The starting design is an antibody Fv modelled against a DUF6233 domain-containing protein from Streptomyces, where it sits mainly on loops. All structures and binding outcomes here are computed, not measured.

Target: MPPPEWLIERGLDRSSLVAVHTGDCWDPGKRQMPATREQARDAIRQQVPACSKCRPDTRLGLLE

Starting design: VH: QITLKESGPTLVKPTQTLTLTCTFSGFSMSDDGVKVSWIRQPPGKALEWLALINNYDVRENNPSLKSRLTVTKDTSKNQVVLTMTNMDPVDTATYYCARSYGSTAFDYWGQGTLVTVSS VL: DIQMTQSPSSLSTSVGDRVTITCRASQGIINYLAWYQQKPGKAPKLLIYEASSLQSGVASRFSGSGSGTDFTFTISSLQPEDVATYFCQQNLSSSMTFGQGTKLEIK

Predicted structure:
Amino acid sequence: MPPPEWLIERGLDRSSLVAVHTGDCWDPGKRQMPATREQARDAIRQQVPACSKCRPDTRLGLLE
Amino acid sequence: QITLKESGPTLVKPTQTLTLTCTFSGFSMSDDGVKVSWIRQPPGKALEWLALINNYDVRENNPSLKSRLTVTKDTSKNQVVLTMTNMDPVDTATYYCARSYGSTAFDYWGQGTLVTVSS
Amino acid sequence: DIQMTQSPSSLSTSVGDRVTITCRASQGIINYLAWYQQKPGKAPKLLIYEASSLQSGVASRFSGSGSGTDFTFTISSLQPEDVATYFCQQNLSSSMTFGQGTKLEIK
Repeated sequence: MPPPEWLIERGLDRSSLVAVHTGDCWDPGKRQMPATREQARDAIRQQVPACSKCRPDTRLGLLE
Repeated sequence: QITLKESGPTLVKPTQTLTLTCTFSGFSMSDDGVKVSWIRQPPGKALEWLALINNYDVRENNPSLKSRLTVTKDTSKNQVVLTMTNMDPVDTATYYCARSYGSTAFDYWGQGTLVTVSS
Repeated sequence: DIQMTQSPSSLSTSVGDRVTITCRASQGIINYLAWYQQKPGKAPKLLIYEASSLQSGVASRFSGSGSGTDFTFTISSLQPEDVATYFCQQNLSSSMTFGQGTKLEIK
């Protein structure tokens, strides 16, 4: 099974979104859920932080 | 109660391959946010991080040693294994395995195992 | 690689004194810095993570501060059991690196 391409880290309440990670992030935090490319892009558009360790914003081409 | 323990040979000859096993309890490599790393400390010297593996099977090696290192996991056995090729006397050190969980810091460590490399 | 440089390399002081150890990163690491205590023959013990967060079970006399490149570790009132080597570690990069350590002794 290939790893997911993207991960989204949820907060302790399991509803808030804390960070977006690449699927190959070495440190994706807790409460990760697999995400599609569009889910990752949508989360960043909604101002969910991009992980500073794996830089999903760079990989998704969303830096400004 | 979380524990980790390193096992493997304590004496290795130059050019041989070292294989160390970290066996742990109280957590699983399937746990959300878990990583296990190998770290070494030559006698009287600073700690040097070697390699890690996380719950998604993402692996990272210290770039100064990268072709020499392989890290694998066996989740069902609660084990992480380090293989380090072409051992040299400068690789003499205490080898630790350590966990990090949801943070990037190493919150639980094994007791360490001294590996001596000499002829 | 991100180099971590500690100061001082050793320190001798009295019980009850305030102890300050600094750690400098060769490039910005945000707040991805941890502090460890290591006693002879023992594995390191995590004290502080993310520059200023106290690990569970660690005494409140230990603290950390800083961000970017300059970080400080403090023991507010030195106790006899605090004799150890202390070192910092960055974990912004997967190539995690440790400071060379500060040996702390009691006069």

Numbering is sequential along each chain. Target W26 is surrounded by VH K35, L52, V58 and E60 and VL S94 and M96. VH D32 and Y101 rest against target K30, while VL Y32 and N91 meet target K53.

What does V to I at position 58 of VH do?

Result: Predicted binding is essentially unchanged, so the starting design remains the current lead. Either side chain at this CDR-H2 site lies against target D24 and W26.

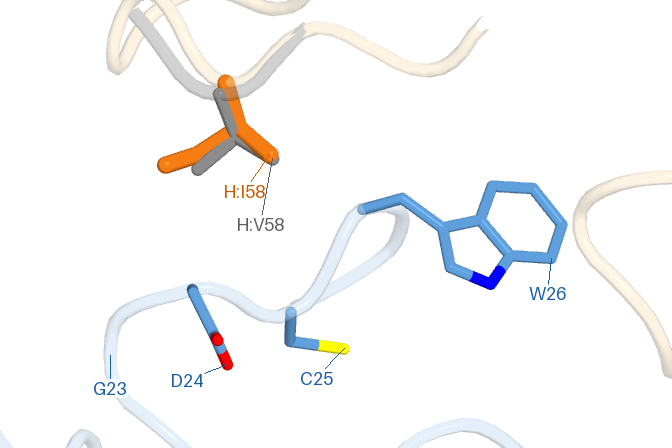
V to I at VH position 58 near target D24 and W26, with the old side chain gray, the new one orange and target residues blue. These views use one predicted model apiece and draw its polar contacts as dashes; the text follows the consensus of the predictions, so the two can differ.

What about K to I at position 35 of VH?

Result: Predicted affinity increases, and the substitution is kept. This CDR-H1 residue gives up a salt bridge to target D27 but still touches D27 and W26. A hydrocarbon beside the tryptophan may be worth more than a charge that is costly to bury.

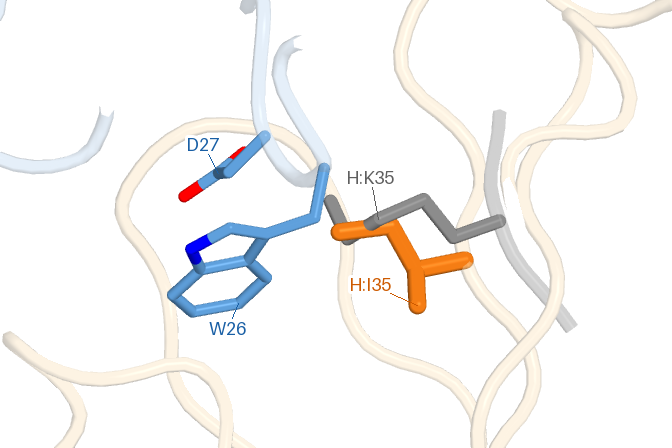
K to I at VH position 35, with target W26 and D27.

How does G to K at position 102 of VH fare?

Result: Predicted binding is greatly reduced, and G stays. The CDR-H3 glycine only grazes target D27 and G29. Lysine presses on G29 and forms a salt bridge with target E9, while the VH S103 backbone gains a hydrogen bond to D27. These added contacts do not explain the loss.

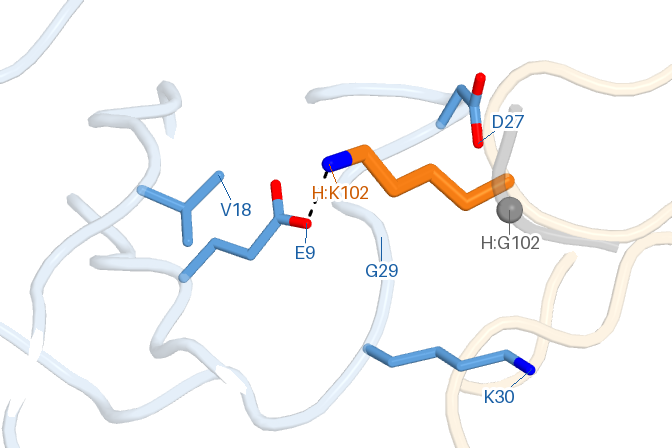
G to K at VH position 102, with target E9, D27 and G29.

What if VH takes both D to N at position 32 and V to L at position 58?

Result: Predicted affinity decreases sharply, and neither is kept. In the current lead, VH D32 touches target K30 and hydrogen bonds to the R31 backbone, while VH V58 meets target D24 and W26. The variant cannot be placed reliably on the target, and neither substitution can be blamed alone.

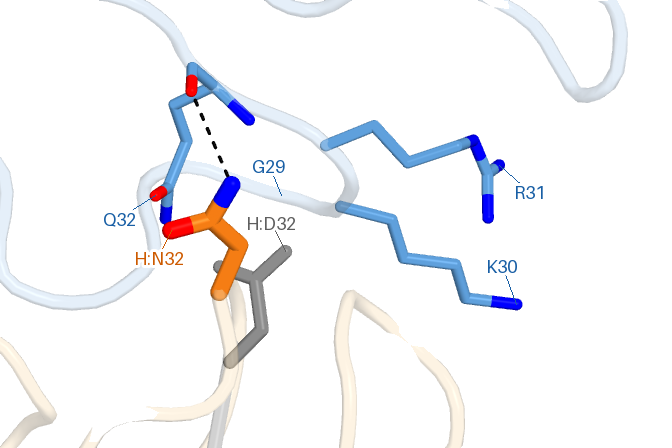
D to N at VH position 32, with target K30 and R31.

What follows from Y to L at position 32 of VL?

Result: Predicted binding is reduced, so Y remains. Both residues contact target K53 from CDR-L1, but a flat aromatic ring probably supports the long, charged lysine better.

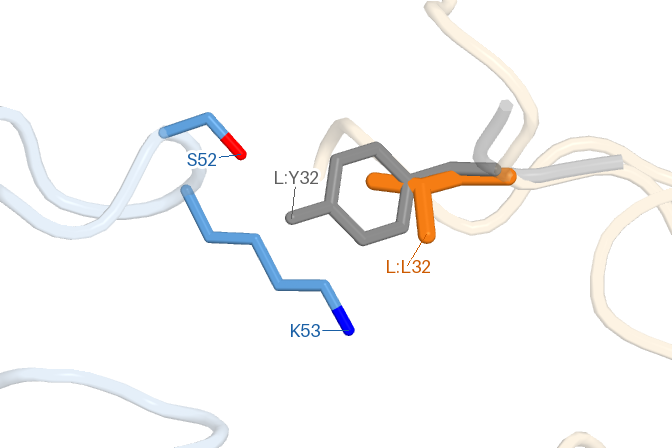
Y to L at VL position 32, with target S52 and K53.

And L to H at position 52 of VH?

Result: Predicted affinity decreases, and L is retained. This CDR-H2 position touches target W26 either way, so the more polar histidine seems a poorer partner for the ring.

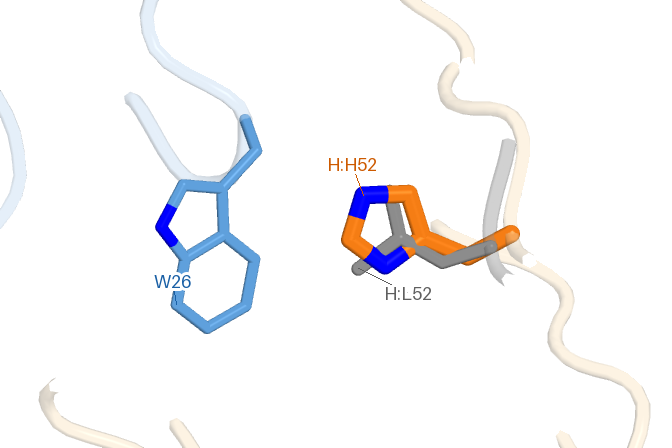
L to H at VH position 52, with target W26.

What happens when a round pairs I to F at position 35 with G to D at position 102, both in VH?

Result: Predicted binding is about the same, and the current lead stands. Phenylalanine keeps the contacts with target W26 and D27. Aspartate leans on target K30, whereas glycine skimmed D27 and G29. Each substitution may be neutral, or their effects may cancel.

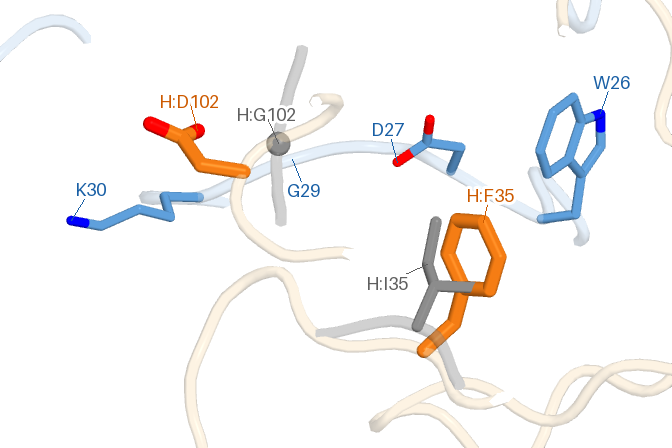
I to F at VH position 35 and G to D at 102, with target W26, D27 and K30.

How about E to R at position 60 of VH, together with S to T at position 53 of VL?

Result: Predicted binding is improved, and both carry forward. In CDR-H2, E60 only brushes target W26 in the current lead, whereas arginine hydrogen bonds to the target D24 backbone. VL position 53 makes no lasting contact either way. Arginine is the likelier cause, though this round cannot separate them.

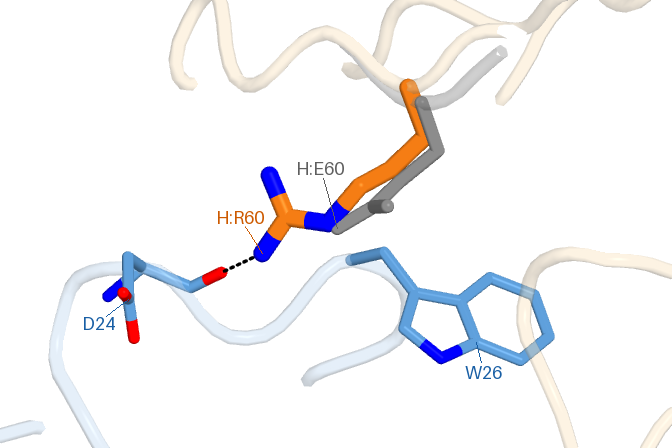
E to R at VH position 60, with target D24 and W26.

What does R to W at position 60 of VH bring?

Result: Predicted affinity decreases, so R stays. The hydrogen bond disappears, the new ring scarcely reaches target D24 and W26, and VH V58 loses contact with W26. The bulk may disturb its neighbours.

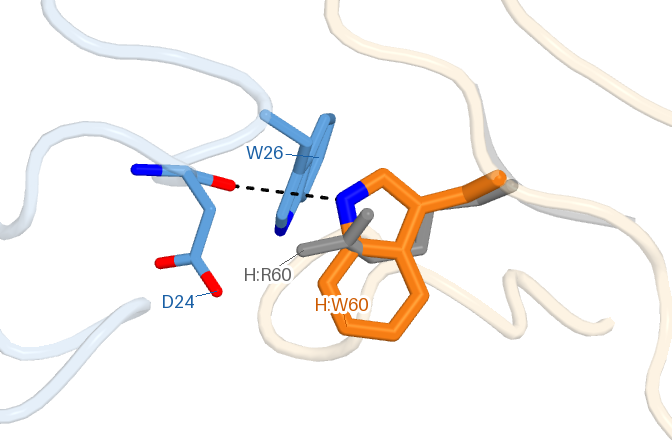
R to W at VH position 60, with target D24 and W26.

What comes of S to W at position 93 of VL?

Result: With predicted binding reduced, the substitution is dropped. Both residues make only glancing contact with target W26 from CDR-L3, which leaves the decline unexplained.

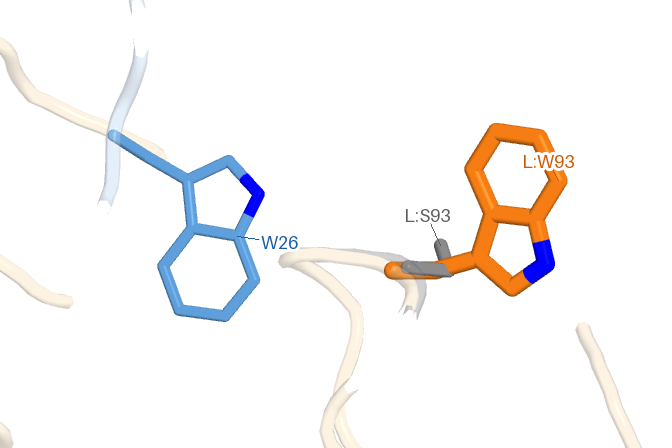
S to W at VL position 93, with target W26.

How does V to I at position 58 of VH behave in the current lead?

Result: Predicted affinity holds roughly steady, and V remains. Isoleucine reaches target P3 as well as D24 and W26, without evident benefit.

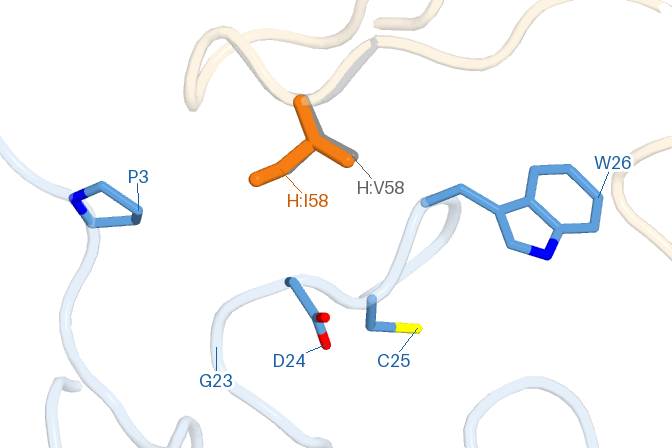
V to I at VH position 58, with target P3, D24 and W26.

What is the effect of Y to R at position 56 of VH?

Result: Predicted affinity increases, making this the current lead. The CDR-H2 tyrosine lies against target strand residues L7 and Q32. Arginine keeps the L7 contact and hydrogen bonds to Q32, suggesting that its hydrocarbon stem and polar tip suit this mixed surface.

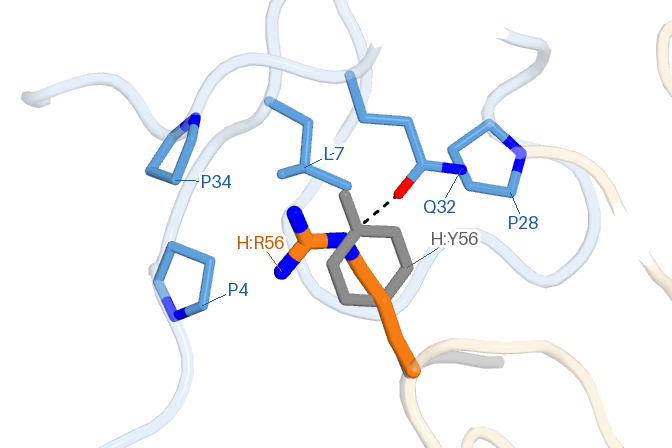
Y to R at VH position 56, with target L7 and Q32.

What about N to L at position 91 of VL?

Result: Predicted binding is practically unchanged, and N stays. This CDR-L3 residue hydrogen bonds to target K53 through its backbone, which leucine also does.

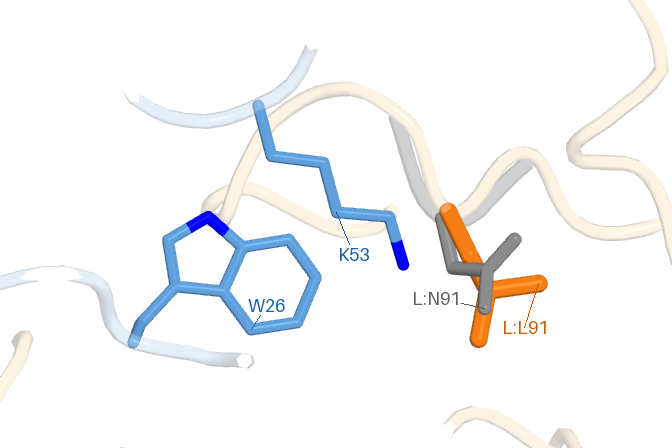
N to L at VL position 91, with target W26 and K53.

How does the design respond to Y to N at position 101 of VH?

Result: Predicted binding is reduced, so Y is kept. The CDR-H3 tyrosine lies against target K30, which the shorter asparagine hardly reaches. CDR-H1 also appears to shift: VH G33 loses its backbone hydrogen bond with target G29, and VH D32 leaves target Q32 to bond with the R31 backbone.

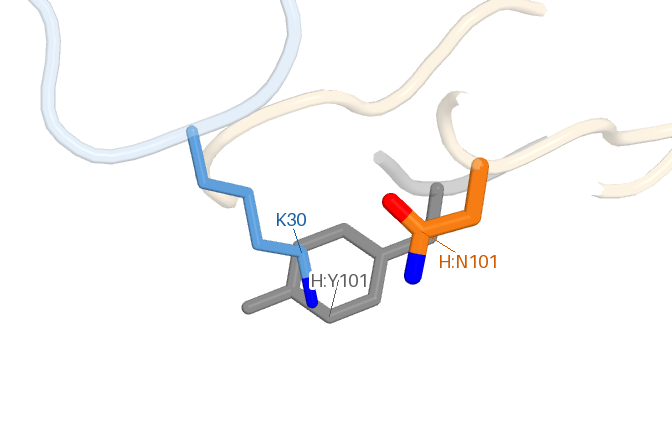
Y to N at VH position 101, with target K30.

What happens with R to E at position 60 of VH?

Result: Predicted affinity decreases, and R remains. Glutamate cannot donate the hydrogen bond to the target D24 backbone and merely grazes W26. Since VL T53 is still present, this round shows that arginine itself contributes.

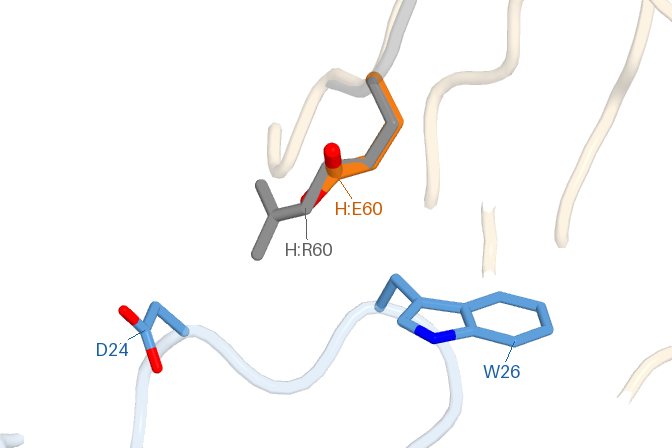
R to E at VH position 60, with target D24 and W26.

The best design overall carries VH I35, R56 and R60 and VL T53, and its predicted binding is greatly improved over the start.

Final design: VH: QITLKESGPTLVKPTQTLTLTCTFSGFSMSDDGVIVSWIRQPPGKALEWLALINNRDVRRNNPSLKSRLTVTKDTSKNQVVLTMTNMDPVDTATYYCARSYGSTAFDYWGQGTLVTVSS VL: DIQMTQSPSSLSTSVGDRVTITCRASQGIINYLAWYQQKPGKAPKLLIYEASTLQSGVASRFSGSGSGTDFTFTISSLQPEDVATYFCQQNLSSSMTFGQGTKLEIK

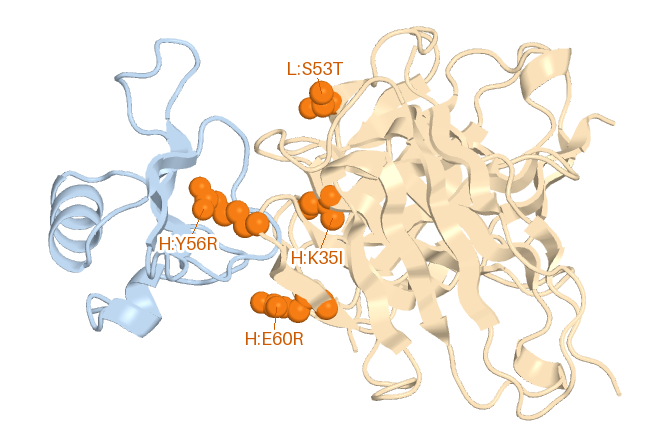
The final complex, with the target pale blue, the binder pale orange and side chains that differ from the start as orange spheres.

What, then, does this target want? Around its W26, the predictions favor nonpolar side chains at VH positions 35 and 52, with V or I at 58. They favor arginine at VH 56 and 60, donating hydrogen bonds to target Q32 and the D24 backbone, and tyrosine at VH 101 and VL 32, against target K30 and K53. VH D32, G33, N54 and N55 and the backbone of VL 91 supply further hydrogen bonds.

The predictions disfavor trading those tyrosines for the smaller residues tried, K at VH 35 or 102, H at VH 52, E or W at VH 60, W at VL 93, and VH N32 combined with L58. A salt bridge alone is no guarantee of higher predicted affinity.